Engineer: The target is a calcium-binding protein from an unclassified Moorena, possibly just one domain of it: MYGNAGTDVLLGDLGNDILDSGSDNDYLYGGFGNDTLTGGSGNDSLYGYGGSSSGERDILTGGTGADTFALGNNAFGTKVAYIGDGNSGYATITDFDGTQSDKVQLGGGISDYTVNYSNVTGTSALDTNLYHKGDLIAVFQDDTSFSLINDTVF

The starting binder is a nanobody: QVQLVETGGGLVQAGGSLRLSCAASGNIHFFDDRGWFRQAPGKQRELVAAIHGAYFPDYADSVKGRFTISRDNTKGSVYLQMNSLKPEDTAVYYCAAHTRGSDGKTFTYWGRGTQVTVSS

Predicted complex (target, then binder):
Amino acid sequence: MYGNAGTDVLLGDLGNDILDSGSDNDYLYGGFGNDTLTGGSGNDSLYGYGGSSSGERDILTGGTGADTFALGNNAFGTKVAYIGDGNSGYATITDFDGTQSDKVQLGGGISDYTVNYSNVTGTSALDTNLYHKGDLIAVFQDDTSFSLINDTVF
Amino acid sequence: QVQLVETGGGLVQAGGSLRLSCAASGNIHFFDDRGWFRQAPGKQRELVAAIHGAYFPDYADSVKGRFTISRDNTKGSVYLQMNSLKPEDTAVYYCAAHTRGSDGKTFTYWGRGTQVTVSS
Repeated sequence: MYGNAGTDVLLGDLGNDILDSGSDNDYLYGGFGNDTLTGGSGNDSLYGYGGSSSGERDILTGGTGADTFALGNNAFGTKVAYIGDGNSGYATITDFDGTQSDKVQLGGGISDYTVNYSNVTGTSALDTNLYHKGDLIAVFQDDTSFSLINDTVF
Repeated sequence: QVQLVETGGGLVQAGGSLRLSCAASGNIHFFDDRGWFRQAPGKQRELVAAIHGAYFPDYADSVKGRFTISRDNTKGSVYLQMNSLKPEDTAVYYCAAHTRGSDGKTFTYWGRGTQVTVSS
């Protein structure tokens, strides 16, 4: 599924989808299944998680601009994506860049989250692994610059 | 500014059904978070159902399987289909919207509420 110029809303629904929104500020929702979301240029919002209870793995690429990787929110109660399955389901964020003001949207509070570093994917460079109360929810591929204090919004 | 107006409340016998509607006007987007809350006399307002963008519905345990939240893709209207109603569902029902602007600022808007009364 491809967006082009203009603000686009892309919806993957069921199945393993590929969403690529192109330019301008776009909204991408992967839905159920293992999805690949690419924001392109502009300030994009990427929602990989569809609410599957087990093993959902999405690949999120923000591209250029100030992008938001949505892993939860507090709008109508605490919502945290990719929990309840240990380390089986998570988002891989391929190009997080805090210098472009990329943000991760989280639910709950900062004290619910921890990070560690290991080489899980990508090159031999270390990744940042983000956990909610012990459940792996995201891997920041080849990036150790992600900061819970500076790069998250609740 | 966003304005939300609930309709469809009323008196219904236990086991019956009602469909609540939430009309929205103003600067609201298809993908904004929407929800239904309820408040019975003397109790705190509680979440009944929420829809996060197009694909992220949540329900309170007490209504799961009986209530369904849905959204009109073109109008920003949100609905709550309430089946198998119980006296415990008696409350004022409020719709809500949570918006995020391009500057990252967020706002929560509430409707005025509609009464649902379920008689035994």

With residues numbered sequentially along each chain, not by an antibody scheme, what is the site like?

Analyst: Every structure and outcome here is computed, so none reflects measured binding. The target's strands offer Val9, Leu11, Tyr27 and Tyr29, which the nanobody covers with Phe30, Phe31 and Tyr55. A target loop presents Phe76, surrounded by the binder's Asp33, Phe37, Leu47, Ala50, Ala96 and His98. Binder Asp58 forms a salt bridge with target Lys79.

Engineer: The first step makes H52W and Y55S in CDR2. What happens?

Analyst: Predicted affinity increases, and this becomes the current lead. His52 only grazes the target's Asn73, whereas the larger tryptophan lies against its Tyr47, Ala70, Leu71, Gly72, Asn73 and Lys79. Ser55 gives up tyrosine's packing on target Leu11 and Tyr29, but meets target Phe32 and hydrogen-bonds to the Gly50 backbone. The pose shifts, and binder Asp33 and Thr108 gain contacts with target Phe76. Filling space at 52 plausibly helps, though neither mutation is isolated.

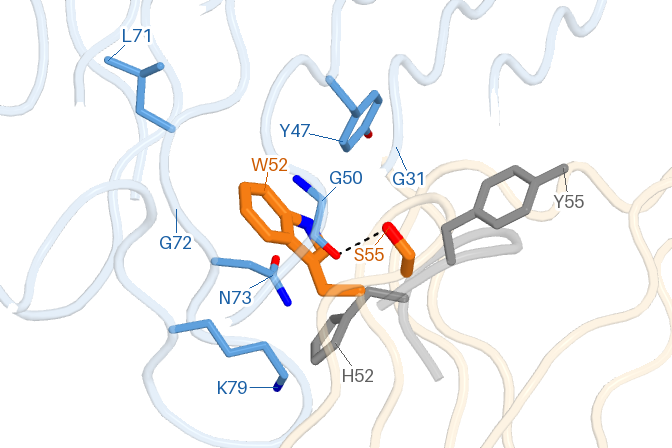
H52W and Y55S near target Tyr47, Gly50, Asn73 and Lys79, with old side chains gray, new ones orange and target residues blue. Dashes in these pictures mark polar contacts in a single prediction; the description keeps to bonds found in a majority of the models.

Engineer: What about F31W, W52Y, F56N and A96G together?

Analyst: The modelled interaction gets far weaker, with no reliable pose. In the current lead, Phe31 rests on target Tyr27, Tyr29 and Tyr47, Phe56 on Tyr49, Gly51, Lys79 and Val80, and Ala96 on Phe76. Altering these along with Trp52 may disturb too much packing at once.

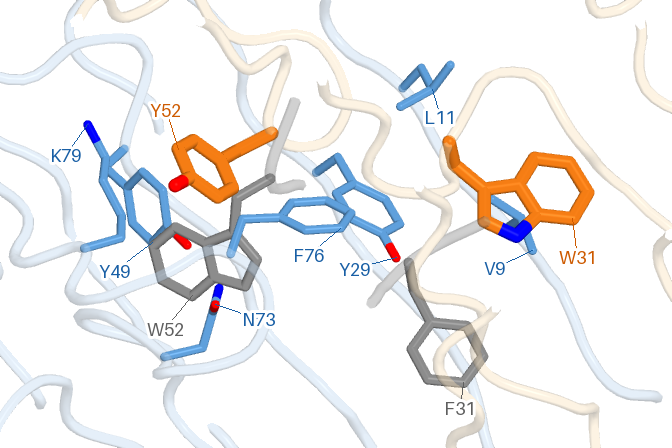
W52Y and F31W with target Tyr29, Tyr49, Asn73 and Lys79.

Engineer: And D33S and G35A in CDR1, with G53D in CDR2?

Analyst: This scores far below the current lead, and the model cannot place it with confidence. Asp33 hydrogen-bonds to the target's Asn73 and Phe76 backbone and pairs with its Lys79, a salt bridge serine cannot make. Both glycines barely reach the target, so added side chains might crowd it or strain the loops.

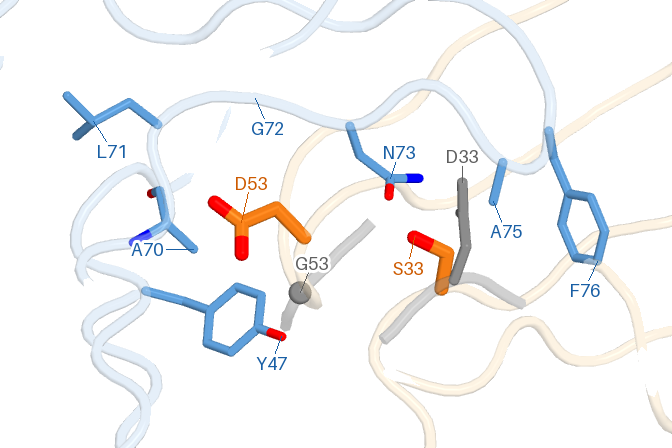
D33S and G53D, laid onto the earlier design's pose, near target Tyr47, Asn73 and Phe76.

Engineer: How do H98Y and R100L in CDR3 fare?

Analyst: They are expected to reduce affinity. Tyr98 packs against target Ala75 and Phe76 just as histidine does. Leu100 touches target Thr68 but cannot donate arginine's hydrogen bond to the Phe154 backbone. Binder Ser102 gains a bond to target Asn25, while Trp52 loses part of its packing. Either loss could matter.

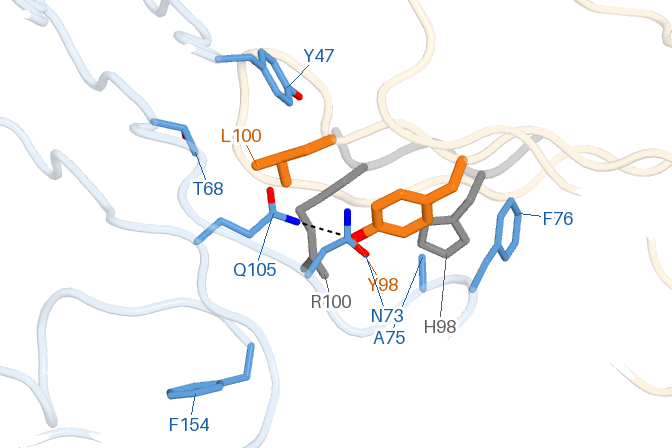
H98Y and R100L with target Thr68, Ala75, Phe76 and Phe154.

Engineer: What do F30S and D32M do in CDR1?

Analyst: Predicted affinity decreases. Phe30 covers target Val9 and Leu11, while the small, polar serine meets Tyr27 instead. Met32 packs on target Tyr47, which aspartate hardly reaches, but binder Asp33 loses its salt bridge and its bond to the target backbone. Uncovering the hydrophobic patch is one likely cost.

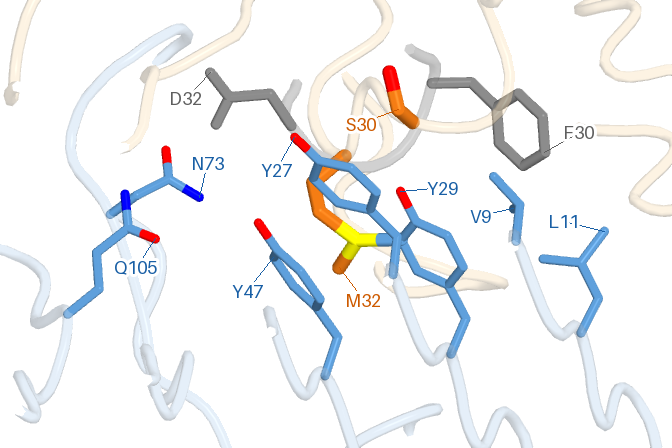
F30S and D32M beside target Val9, Leu11, Tyr27 and Tyr47.

Engineer: Suppose we make D33G, A96E and A97P.

Analyst: By the model, that is far less likely to bind, and no trustworthy pose emerges. All three binder positions border target Phe76, though Ala97 only just. Glycine removes the Asp33 side chain, glutamate brings charge toward an aromatic ring, and proline constrains the base of CDR3. Any could be responsible.

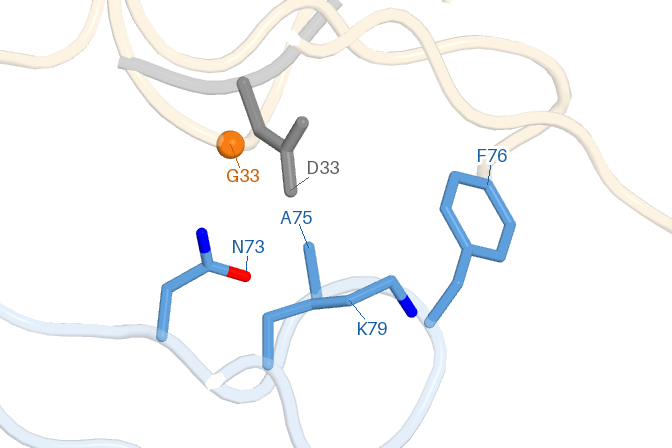
D33G with target Asn73, Ala75, Phe76 and Lys79.

Engineer: What comes of F31N, D33Y, S55T and A96G?

Analyst: Predicted affinity drops sharply, and the binder's placement is uncertain. Asparagine replaces a ring that sits among the target's tyrosines, and Tyr33 brings bulk where aspartate bonds to the Phe76 loop. Thr55 adds a methyl group near target Gly50, and Gly96 removes one near Phe76. Their effects cannot be separated.

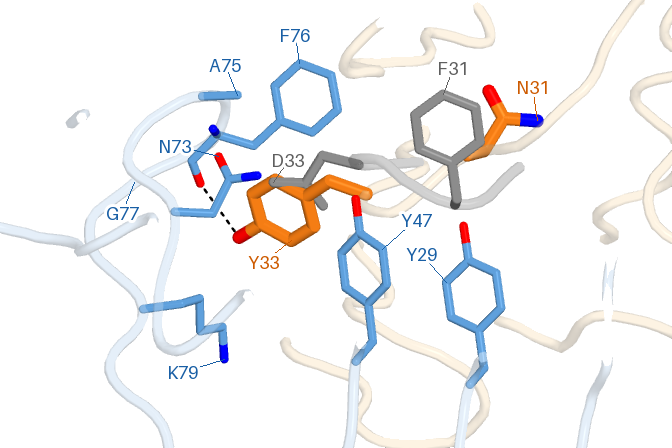
D33Y and F31N near target Tyr29, Tyr47, Phe76 and Lys79.

Engineer: And G35V in CDR1 with T108S in CDR3?

Analyst: The pair scores far below the current lead, without a dependable pose. Gly35 just brushes target Phe76, and Thr108 packs against it. Valine may take up room the ring needs, while serine removes a methyl group beside it. Crowding would also fit the earlier variant containing G35A, but remains an inference.

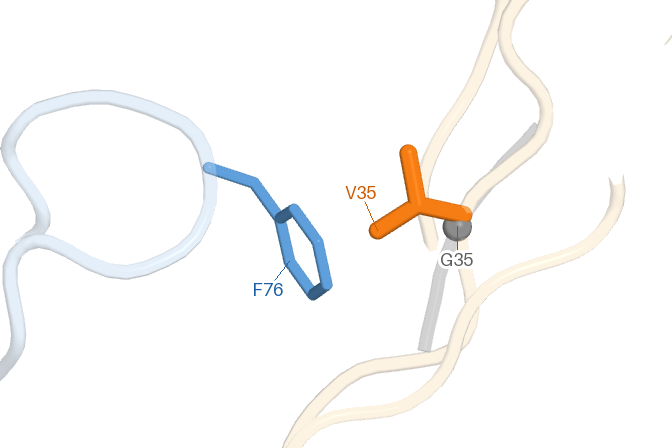
G35V beside target Phe76.

Engineer: How about F31W, D33F, A50V and F56N?

Analyst: These are expected to reduce affinity greatly, and no convincing complex forms in the model. Binder positions 33 and 50 both grow beside target Phe76, which may overfill that space. Position 31 also grows against the target's tyrosines, and 56 loses the ring that lies on its Tyr49.

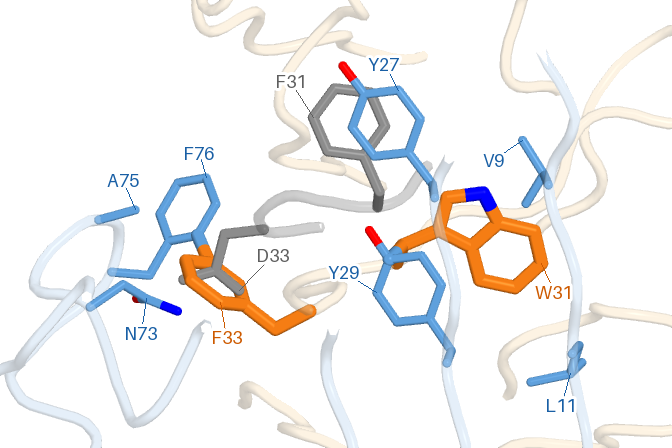
D33F and F31W with target Tyr27, Tyr29, Ala75 and Phe76.

Engineer: What is the effect of H29F and F30Y in CDR1?

Analyst: Predicted affinity is essentially unchanged, so the current lead stays. His29 packs on target Tyr27, whereas Phe29 finds no steady partner. Tyr30 still covers target Val9 and Leu11 and adds Tyr29. Either aromatic ring seems acceptable at 30, unless a gain and a loss are cancelling.

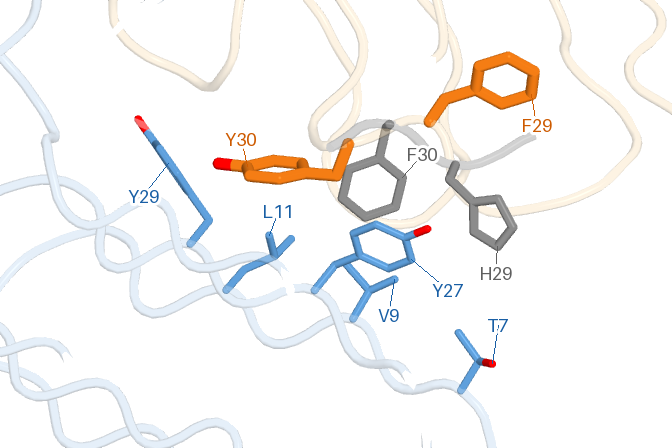
F30Y and H29F near target Val9, Leu11, Tyr27 and Tyr29.

Engineer: Now F30G, D32P, G53L and R100Y?

Analyst: The modelled interaction gets weaker. Gly30 makes a backbone hydrogen bond to target Tyr29 but leaves Val9 and Leu11. Pro32 gains packing on target Tyr29 and Tyr47, and Leu53 on Gly50. Tyr100 trades the bond to target Phe154 for packing on Thr68, Gln105 and Val153. The pose shifts, and binder Asp33 loses its salt bridge. The new contacts apparently fail to make up for those displaced.

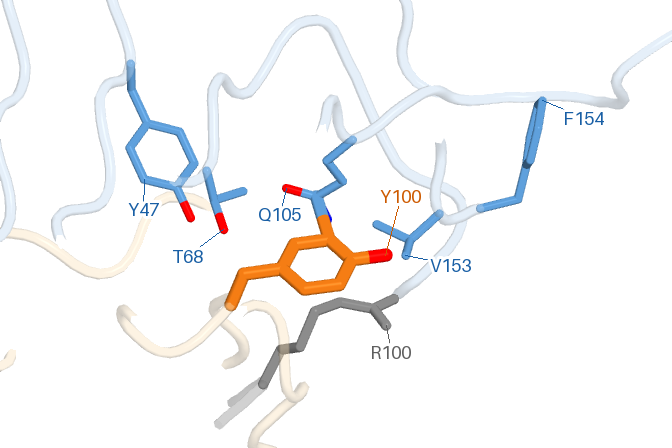
R100Y with target Thr68, Gln105, Val153 and Phe154.

Engineer: What follows from H29R, D33V, H98Y and G104R?

Analyst: They are expected to enhance affinity, and all four pass into the current lead. Gly104 has no steady contact, but arginine's long side chain, rich in hydrogen-bond donors, reaches the target's Thr68 and the backbone of Asp67 and Ser101, and lies along its Lys103. Val33 gives up aspartate's polar bonds yet packs on target Asn73 and Phe76, while binder Asp58 pairs with Lys79. Tyr98 keeps target Ala75 and Phe76, and Arg29 loses Tyr27.

Arg104 is a plausible contributor, though not isolated. The model evidently does not require aspartate at 33, and Tyr98 has now appeared on both sides of the ranking.

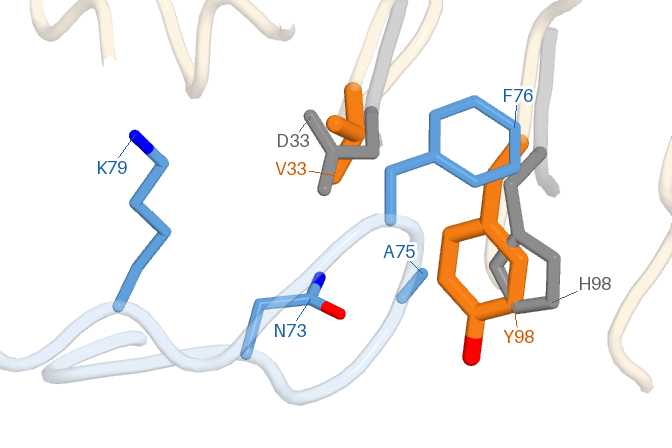
D33V and H98Y beside target Asn73, Ala75, Phe76 and Lys79.

Engineer: And R34M in CDR1, with A54P and F56Y in CDR2?

Analyst: This scores above the current lead and replaces it. Pro54 packs on target Tyr29, which alanine only skims, and may stiffen the loop. Tyr56 keeps target Tyr49 and exchanges Lys79 for Gly51. Met34, like arginine, scarcely touches target Phe76. Binder Val33 now also reaches target Ala75 and Lys79, although the Asp58 salt bridge goes. Closer packing may explain the gain.

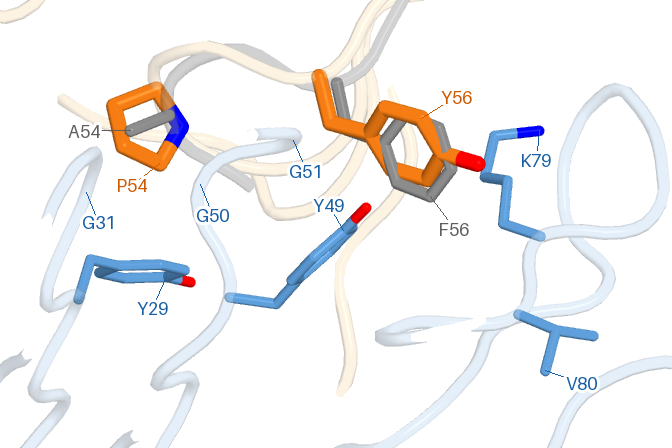
F56Y and A54P with target Tyr29, Tyr49, Gly51 and Lys79.

Engineer: What do A96I and T108L in CDR3 give?

Analyst: Predicted affinity decreases steeply. Both positions pack on target Phe76 before and after, so their contacts alone do not explain it. Binder Val33 loses target Ala75 and Lys79, suggesting that the extra bulk disturbs the fit around the ring.

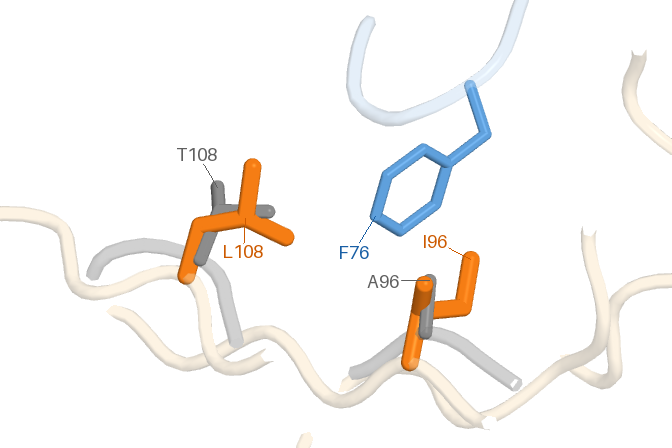
A96I and T108L around target Phe76.

Engineer: How does the step with W52Y, Y56I and R104G turn out?

Analyst: The model finds it much less likely to bind. Tyr52 retains only Asn73 and Lys79 of tryptophan's broad footprint on the target. Ile56 moves from target Tyr49 and Gly51 to Phe32 and Gly50, and Gly104 loses all of arginine's contacts. The pose shifts, and Ser55 loses its bond to the target backbone. Several anchors weaken together, so the cost of each is unknown.

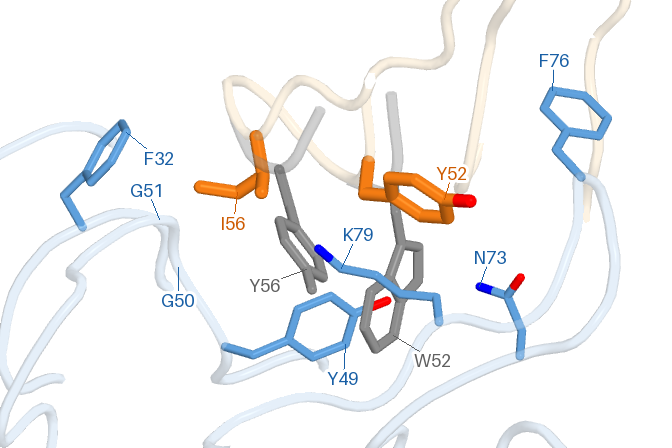
W52Y and Y56I near target Phe32, Tyr49, Asn73 and Lys79.

Engineer: What about I28N and F30Q in CDR1?

Analyst: The modelled interaction gets much weaker. Ile28 packs on target Tyr2, and Phe30 on Val9, Leu11 and Tyr29, but neither polar replacement holds a steady contact. The pose shifts, and binder Arg100 loses a hydrogen bond to target Gln105. As with serine and glycine at 30, this suggests the patch prefers a ring over it.

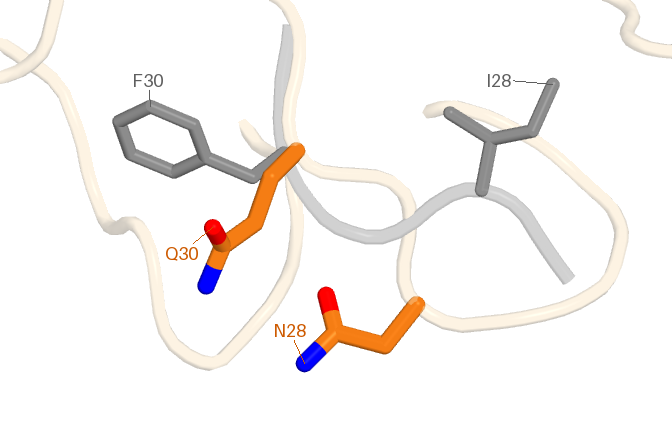
F30Q and I28N, with the old binder laid onto the new pose and no target residue close enough to draw.

Engineer: And F30Y, A50T, S55G and Y56W?

Analyst: This scores far below the current lead, with no credible pose. Tyr30 appears tolerated in an earlier step, so suspicion falls more on the others. Thr50 adds bulk near target Phe76 and Lys79, Gly55 removes the serine side chain beside target Phe32 and Gly50, and Trp56 may fit poorly against Tyr49 and Gly51.

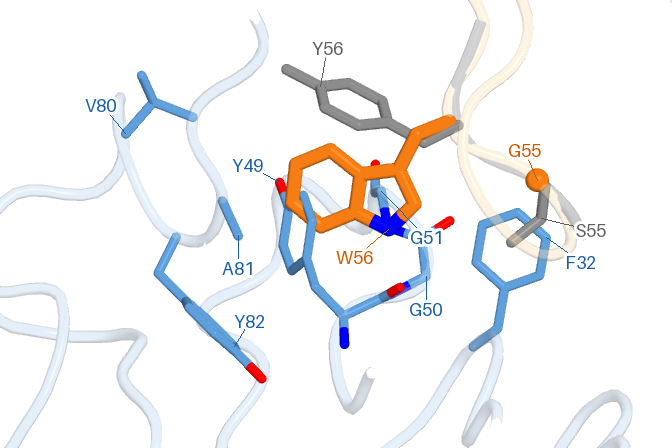
Y56W and S55G, laid onto the earlier design's pose, near target Phe32, Tyr49, Gly50 and Gly51.

Engineer: Which design is best overall?

Analyst: The one carrying H29R, D33V, R34M, H52W, A54P, Y55S, F56Y, H98Y and G104R. It scores far above the start, with a confidently predicted interface: QVQLVETGGGLVQAGGSLRLSCAASGNIRFFDVMGWFRQAPGKQRELVAAIWGPSYPDYADSVKGRFTISRDNTKGSVYLQMNSLKPEDTAVYYCAAYTRGSDRKTFTYWGRGTQVTVSS

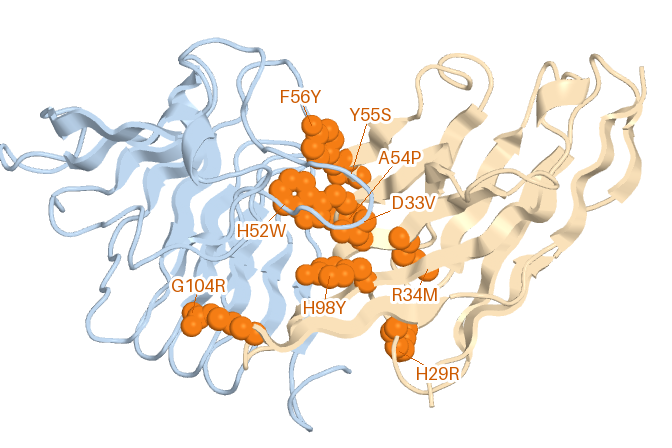
The whole final complex, with the target pale blue, the binder pale orange and side chains that differ from the start as orange spheres.

Engineer: So what does this target want from a binder?

Analyst: The predictions favor a snug, mostly nonpolar enclosure for target Phe76, made from binder Val33, Phe37, Leu47, Ala96, Tyr98 and Thr108, with Gly35 and Ala50 kept small. They favor hydrophobic Ile28 on target Tyr2 and an aromatic ring at 30 over target Val9 and Leu11.

In CDR2, they favor a broad tryptophan at 52, proline at 54 against target Tyr29, a small hydrogen-bonding serine at 55 and a ring at 56 on target Tyr49. In CDR3, arginines at 100 and 104 supply hydrogen bonds, largely to the target's backbone.

Most mutations come in groups, so single-residue preferences remain inferences. With that caveat, the predictions argue against extra bulk at 35, 50 or 96, losing the ring at 30 or 56, shrinking Trp52, and replacing either of those arginines.